Designing a minibinder against a Cyclobacteriaceae esterase

Our target is a putative esterase from Cyclobacteriaceae. Here is its sequence, which may cover just one domain of the protein: MYQHVSYEATGAYATSQLPLGDETDLWIILHGYGQLAPYFLRKFKSQFTDHRLFVAPEAQNHGYLKGFSGRVGANWMTKHEREIDILNNHRFLNQVLAKNLGQFSGSPSIHILGFSQGCATATRWAAALSSPIKSLTLWGGGFAHDMDFGEASNKFSDTDVRFVEGDSDAFVTAEKKLEQEEFLAKMNMKKETILYKGGHDIYETPLKKIVSLAEA

The site is built mostly from loops and mixes aromatic side chains with polar and charged ones. Against it we start with this 64-residue minibinder: VTVTVEDLKKMDTKDMLPVLKQLLEEGESPATEAVFQKIIAYAGENMSDNTLGGLKQYYLTEDR

Backbone model:
Amino acid sequence: MYQHVSYEATGAYATSQLPLGDETDLWIILHGYGQLAPYFLRKFKSQFTDHRLFVAPEAQNHGYLKGFSGRVGANWMTKHEREIDILNNHRFLNQVLAKNLGQFSGSPSIHILGFSQGCATATRWAAALSSPIKSLTLWGGGFAHDMDFGEASNKFSDTDVRFVEGDSDAFVTAEKKLEQEEFLAKMNMKKETILYKGGHDIYETPLKKIVSLAEA
Amino acid sequence: VTVTVEDLKKMDTKDMLPVLKQLLEEGESPATEAVFQKIIAYAGENMSDNTLGGLKQYYLTEDR
Repeated sequence: MYQHVSYEATGAYATSQLPLGDETDLWIILHGYGQLAPYFLRKFKSQFTDHRLFVAPEAQNHGYLKGFSGRVGANWMTKHEREIDILNNHRFLNQVLAKNLGQFSGSPSIHILGFSQGCATATRWAAALSSPIKSLTLWGGGFAHDMDFGEASNKFSDTDVRFVEGDSDAFVTAEKKLEQEEFLAKMNMKKETILYKGGHDIYETPLKKIVSLAEA
Repeated sequence: VTVTVEDLKKMDTKDMLPVLKQLLEEGESPATEAVFQKIIAYAGENMSDNTLGGLKQYYLTEDR
């Protein structure tokens, strides 16, 4: 019989600064398949400032990008025992959020951004949070297919939800766009999209625009 | 489905996704795994890490 047991695990996250305690905006940014948190965080460096804290949690599934040696990357899940990965992701992300919120004297606005694989993880996690979420940004990806869209609709009713899509991003396919429109319809949401010239990556110009709009 | 290295040289990322979709439809087997590994090996040598990650996400996860 395939058996499961819970145990304590240690995860990592990177931050743009040590928390000052009076930041007004907290950004939780979830990387894509095969990335690591410190390197993903550096893509946001143009938006670092004292009133804004970026927190990049690192996915717990680590592996070599090629073969059996060299660079290591992380991923949020595979097909194998995906429900366990989802459970562990939520436990870890909740702890990261709680630890960082505990450093603030006030209540910062919470922004969640997913890139690629991080989009689905961000949407599942954000829908389950009790904390109010000011913005949800889905860059090169979209909502998870296995969500309770009724509950998600309620959670995101006051959330600024935006997609960020490159005109050369091969992973934003016509089929994916249609699927995401169907999910948005189930949530009674209109799709708000920032289009940019480029492929499957985080670029400074659309990033600046998204951060400005999300914090407005 | 099968692909050669010569086929892969003529493909960009958008051309590879239909192949991955067909591998998923055919189901897990030594044959489909071999094709997937050939695509990943080619992408790892010739494409960006973001693209490699996207191809892996597409095939190895249910969140496409």

Every structure and outcome here is a computational prediction, not a measurement.

At the start, the binder's second helix lies against target A170 and F171. Its fourth helix also meets F171 and runs past target Y33 and Q117, while its tail reaches target R82, R124 and H145. Each design makes one substitution in the working design, meaning the best so far, and is compared with it.

We begin in the fourth helix. Owing to T61→W, the complex is predicted to weaken. The threonine rests against target Y33, whereas the tryptophan only grazes T78 and K79. Binder Y59 and L60 lose their backbone hydrogen bonds to target K79, and binder Q57 loses its bond to target S116. The large ring probably fits poorly and displaces its neighbours, so we keep threonine.

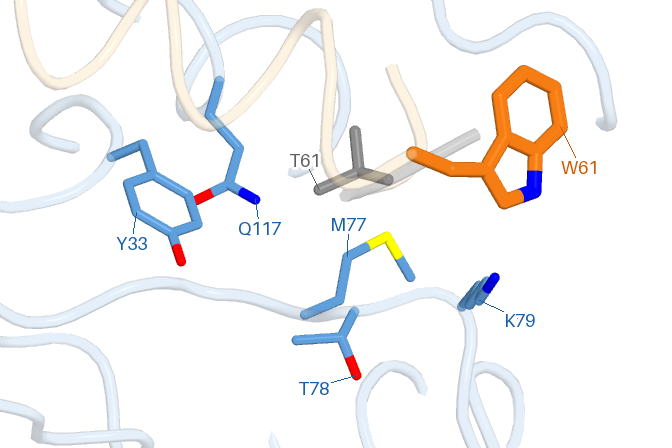
T61→W, with the old side chain in gray, the new one in orange, and target Y33, M77, T78, K79 and Q117 in blue. These views use one predicted model apiece and draw its polar contacts as dashes; a bond that most other predictions lack is treated as absent in the text.

With E45→K in place in the third helix, the binder is expected to bind about as well as before. The glutamate forms a salt bridge with target K66, and the lysine finds no lasting partner. That bridge seems to contribute little, and the working design stays as it is.

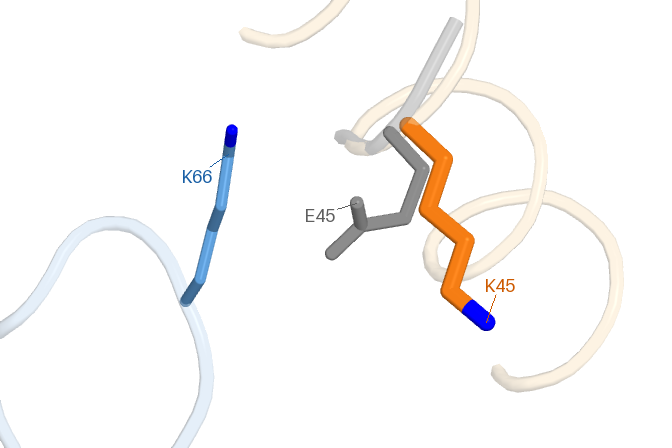
E45→K beside target K66.

According to the model, T13→L in the second helix probably lowers affinity. Either side chain sits against target A170 and F171. Elsewhere, binder L17 gains contact with target A170, while binder N50 loses its packing against target H200. The larger residue may shift the binder, though the local contacts don't explain the loss. We leave it behind.

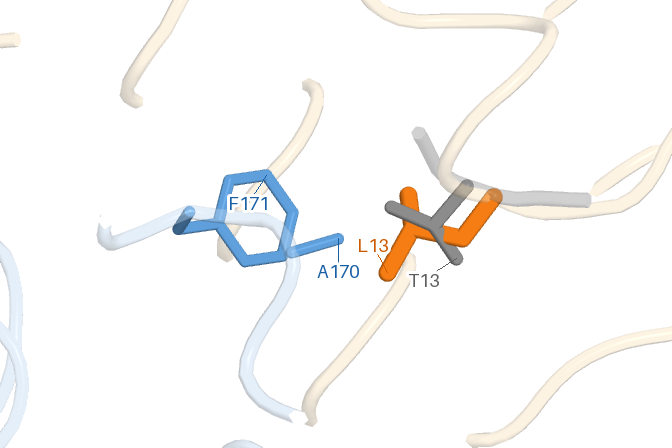
T13→L with target A170 and F171.

Next we evaluate T61→S, which hurts predicted binding. Serine keeps the hydroxyl but lacks threonine's methyl group, and it trades contact with target Y33 for a faint brush with K79. The tail changes too: binder E62 gains contact with target M77 but loses its salt bridge to R82, and binder D63 leaves target A120. Threonine stays, and since larger and smaller residues both fare worse, its shape seems to matter.

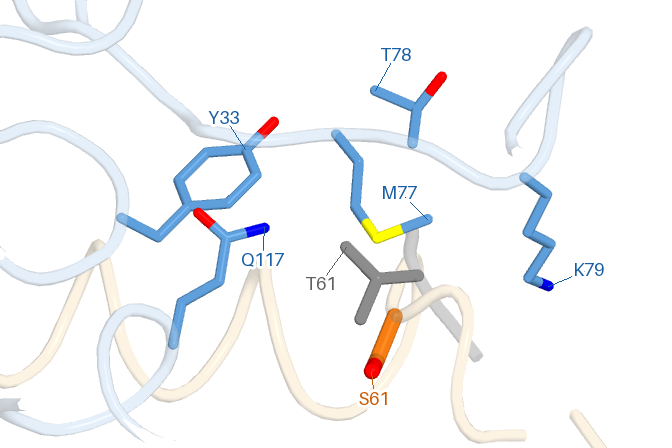
T61→S among target Y33, M77, T78, K79 and Q117.

In the calculations, Q57→D in the fourth helix appears to boost binding. Glutamate's neutral relative, glutamine, hydrogen-bonds here to target S116 and the backbone of Q117. The shorter, charged aspartate bonds to the Q117 side chain instead, still nestling against Y33 and Q117. Binder T61 moves from target Y33 to M77, bonding to its backbone, and binder E28 gains a salt bridge with target K79, although binder Y59 loses its bond there. The shorter side chain may let the helix settle more favorably. This becomes the working design.

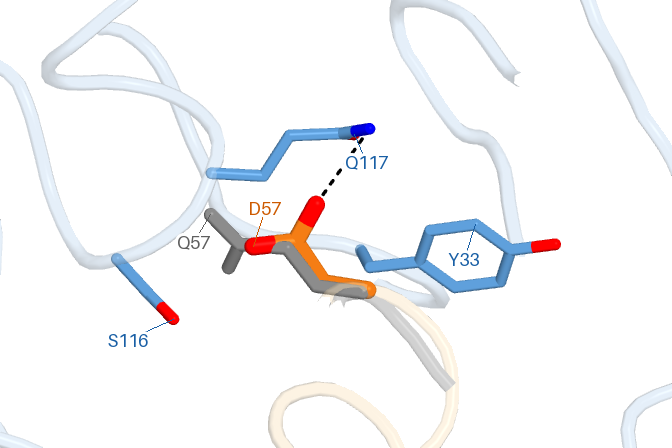
Q57→D with target Y33, S116 and Q117.

After T51→F, also in the fourth helix, the modelled complex holds much as before. Threonine scarcely reaches target F171, while phenylalanine lies against it. However, binder T13 loses its contacts with target A170 and F171, so the gain and loss may cancel. We don't carry it forward.

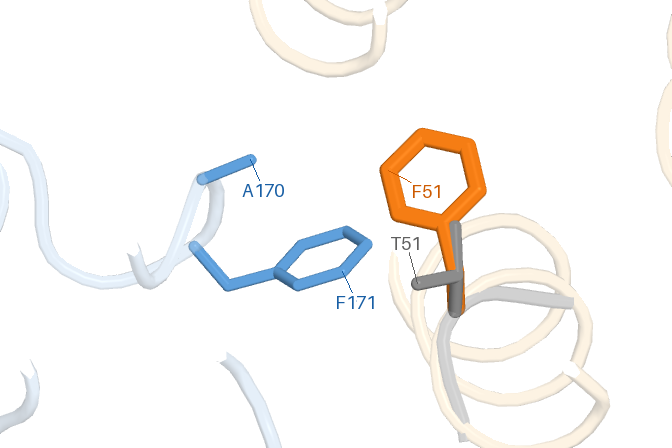
T51→F near target A170 and F171.

With P18→E in place in the second helix, the binder is predicted to bind the target better. Neither residue makes a steady contact with the target, but binder K14 now meets target A170, and binder T61 meets target T78. Proline lacks the backbone hydrogen that a helix uses for bonding, so replacing it may let this helix sit better, though the new charge could also contribute. The working design now carries Q57→D and P18→E.

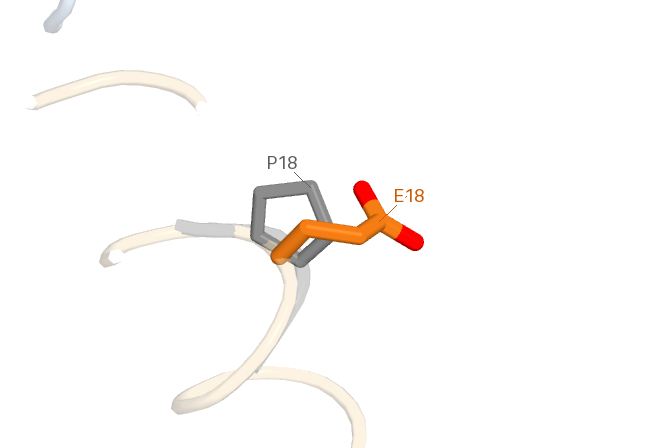
P18→E, with no target residue near enough to be drawn.

The model suggests that E28→D, in a binder loop, probably does not alter affinity. Both acids form a salt bridge with target K79, so the pairing apparently tolerates a shorter reach. We keep glutamate.

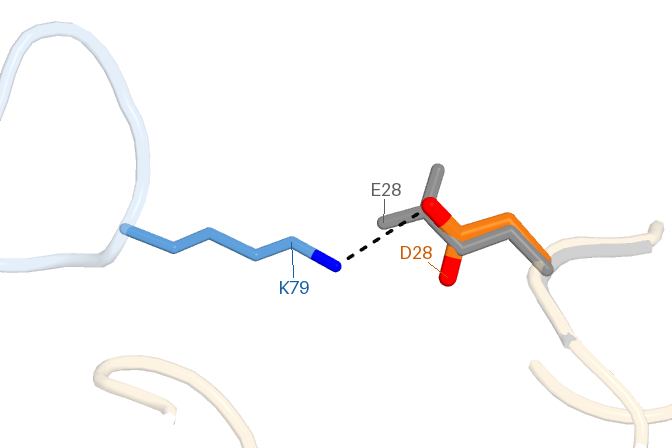
E28→D beside target K79.

Now we evaluate T61→E, which hurts predicted binding badly. In the working design, threonine touches target M77 and T78 and hydrogen-bonds to Q117 and the M77 backbone. Glutamate keeps all of this except the backbone bond. Meanwhile binder D57 loses its bond to target Q117, and binder E62 its salt bridge with target K79. A longer acid may compete with D57, another sign that this spot suits threonine's compact, neutral shape. We discard the substitution.

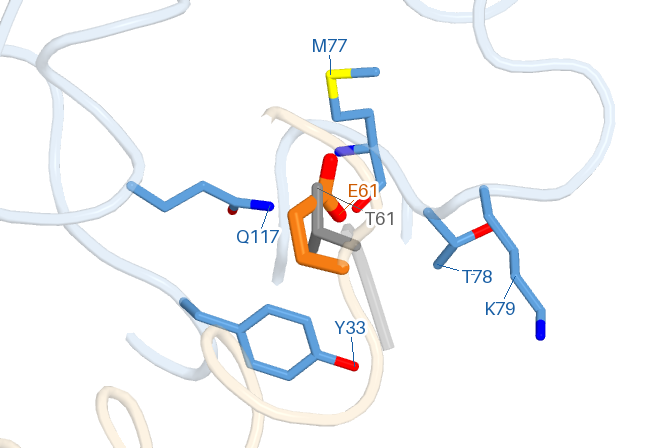
T61→E among target Y33, M77, T78, K79 and Q117.

In the calculations, L55→A in the fourth helix appears to compromise binding severely. Leucine presses against target F171, which alanine can hardly reach, and binder K14 also loses contact with target A170. Covering that aromatic ring with a sizeable nonpolar side chain looks important, so leucine stays.

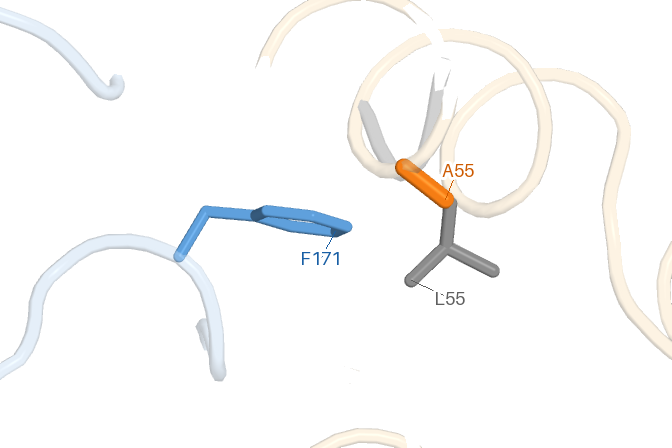
L55→A beside target F171.

With L55→F at the same position, the complex is predicted to stay about as strong. Phenylalanine lies against target F171 just as leucine does. It seems to supply enough nonpolar surface, with no extra reward for being aromatic, and the working design is unchanged.

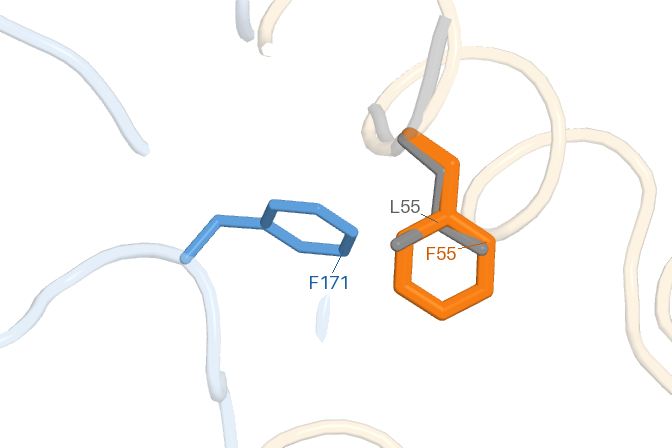
L55→F beside target F171.

With R64→H at the binder's C terminus, we expect about the same binding. Arginine forms a salt bridge with target E175 and bonds through its backbone to H145, while histidine only skims H145 and K176. Those interactions appear dispensable, perhaps because a chain end tends to be mobile. We stay with arginine.

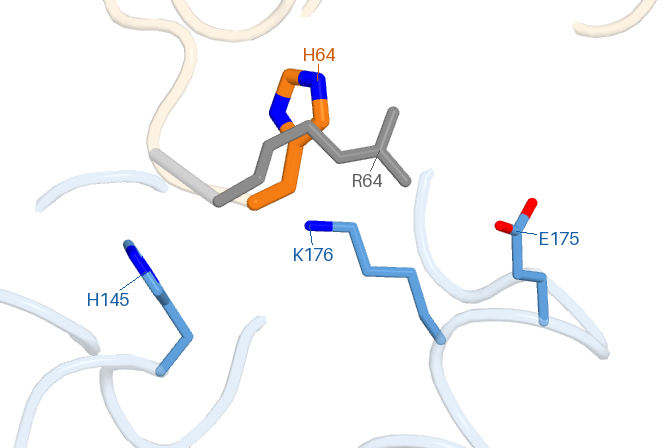
R64→H with target H145, E175 and K176.

According to the model, D49→N, early in the fourth helix, probably leaves affinity where it is. Removing the charge removes a salt bridge with target R71, and the amide hydrogen-bonds to the backbone of target G34 instead. This could be an even trade, or neither contact may matter much. Aspartate remains.

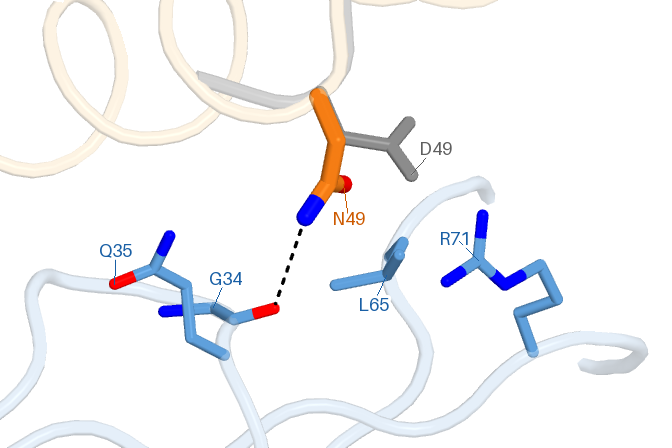
D49→N with target G34, Q35, L65 and R71.

We then evaluate D49→E, which neither helps nor hurts computed binding. The longer acid keeps the salt bridge with target R71 and also leans against that residue, while binder K21 loses its bridge to target E175. The added contact brings no net benefit, so we don't adopt it.

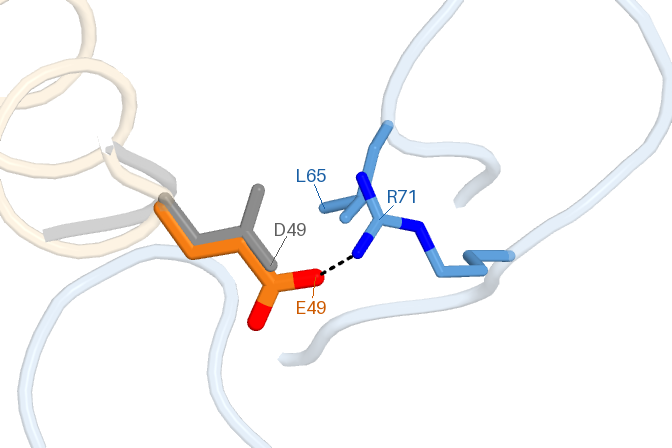
D49→E with target L65 and R71.

In the predictions, D49→G appears to be neutral. Glycine gives up the bridge to target R71 and puts no steady contact in its place. This tells us more than asparagine does: with nothing to compensate, the bridge still seems not to be missed. The working design stands.

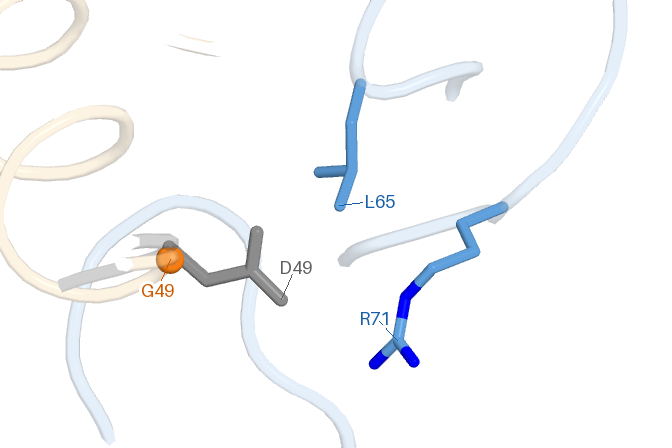
D49→G with target L65 and R71.

After R64→P, the modelled complex remains about as stable. The tail rearranges, with proline leaving arginine's partners, target H145 and E175, to rest on A120 and bond through its backbone to R82 and R124. Binder D63 exchanges its salt bridges to those arginines for backbone bonds to target R82 and H145, and binder K21 loses its bridge to target E175. The tail seems to have comparable ways of lying here. We keep arginine.

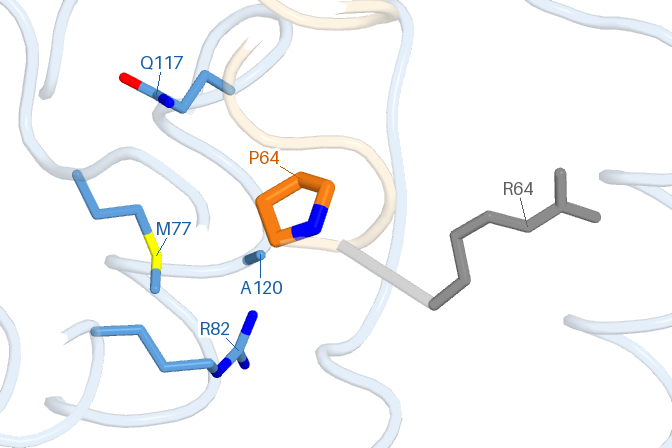
R64→P, with the old binder laid onto the new pose, near target M77, R82, Q117 and A120.

With L55→D in place, the binder is predicted to bind far worse. Leucine covers target F171, but with aspartate the model cannot place the binder reliably, so we have no new contacts to interpret. A short, charged side chain is presumably a poor partner for a nonpolar ring, and burying it would mean stripping away its water. We retain leucine.

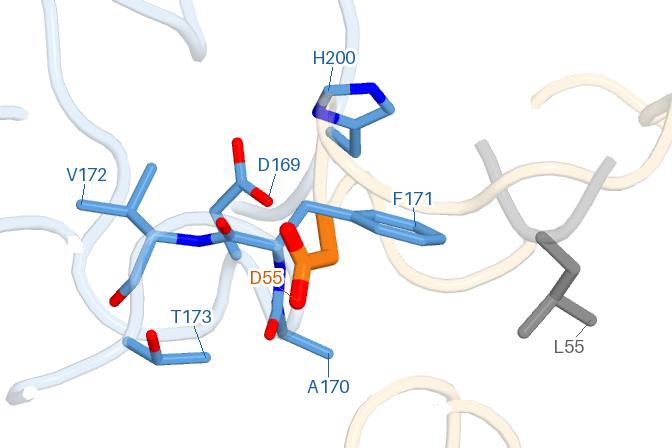
L55→D, laid onto the earlier design's pose, with target D169, A170, F171, V172, T173 and H200.

The model suggests that L55→M probably does not alter affinity. Methionine preserves leucine's contact with target F171, which fits the idea that this position needs nonpolar bulk more than one exact shape. Leucine stays.

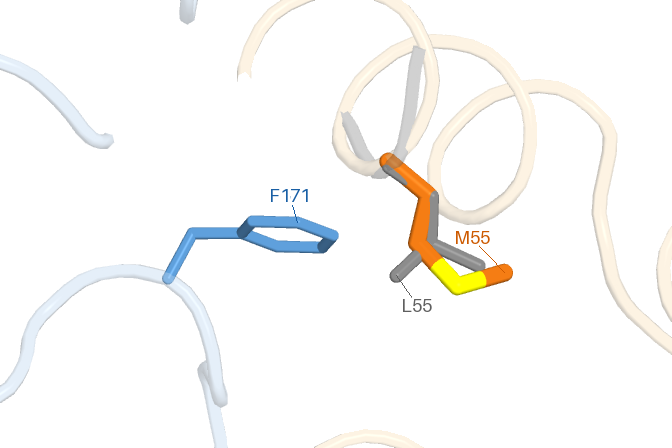
L55→M beside target F171.

The best design overall therefore carries P18→E and Q57→D. It is predicted to bind far better than the start, and its interface is modelled with confidence. Here is its sequence: VTVTVEDLKKMDTKDMLEVLKQLLEEGESPATEAVFQKIIAYAGENMSDNTLGGLKDYYLTEDR

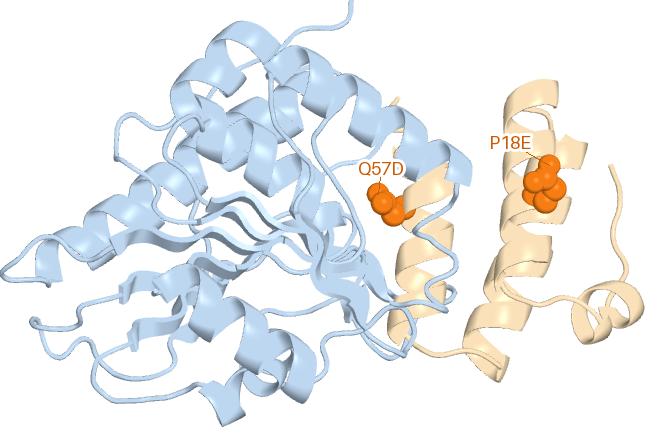
The whole final complex, with the target in pale blue, the binder in pale orange, and the side chains from P18→E and Q57→D as orange spheres.

So what does this target want from a binder? The predictions point mainly to the fourth helix. At binder position 55 they favor a large nonpolar side chain against target F171, with leucine, phenylalanine and methionine about equal. At 57 they favor aspartate over glutamine, beside target Y33 and bonded to Q117. At 61 they favor threonine, fitted against target M77 and T78. In the second helix, they prefer threonine to leucine at 13, and glutamate to proline at 18, even without a direct contact.

The salt bridges from binder positions 45, 49 and 64 can each be given up at little predicted cost, and either acid serves at 28. Binder N50 and K56 are well connected to the target but are never varied, so their importance remains open. The predictions favor avoiding a small or acidic residue at 55 and tryptophan, serine or glutamate at 61, while keeping target F171 covered and the hydrogen bonds around target Q117 and M77 intact.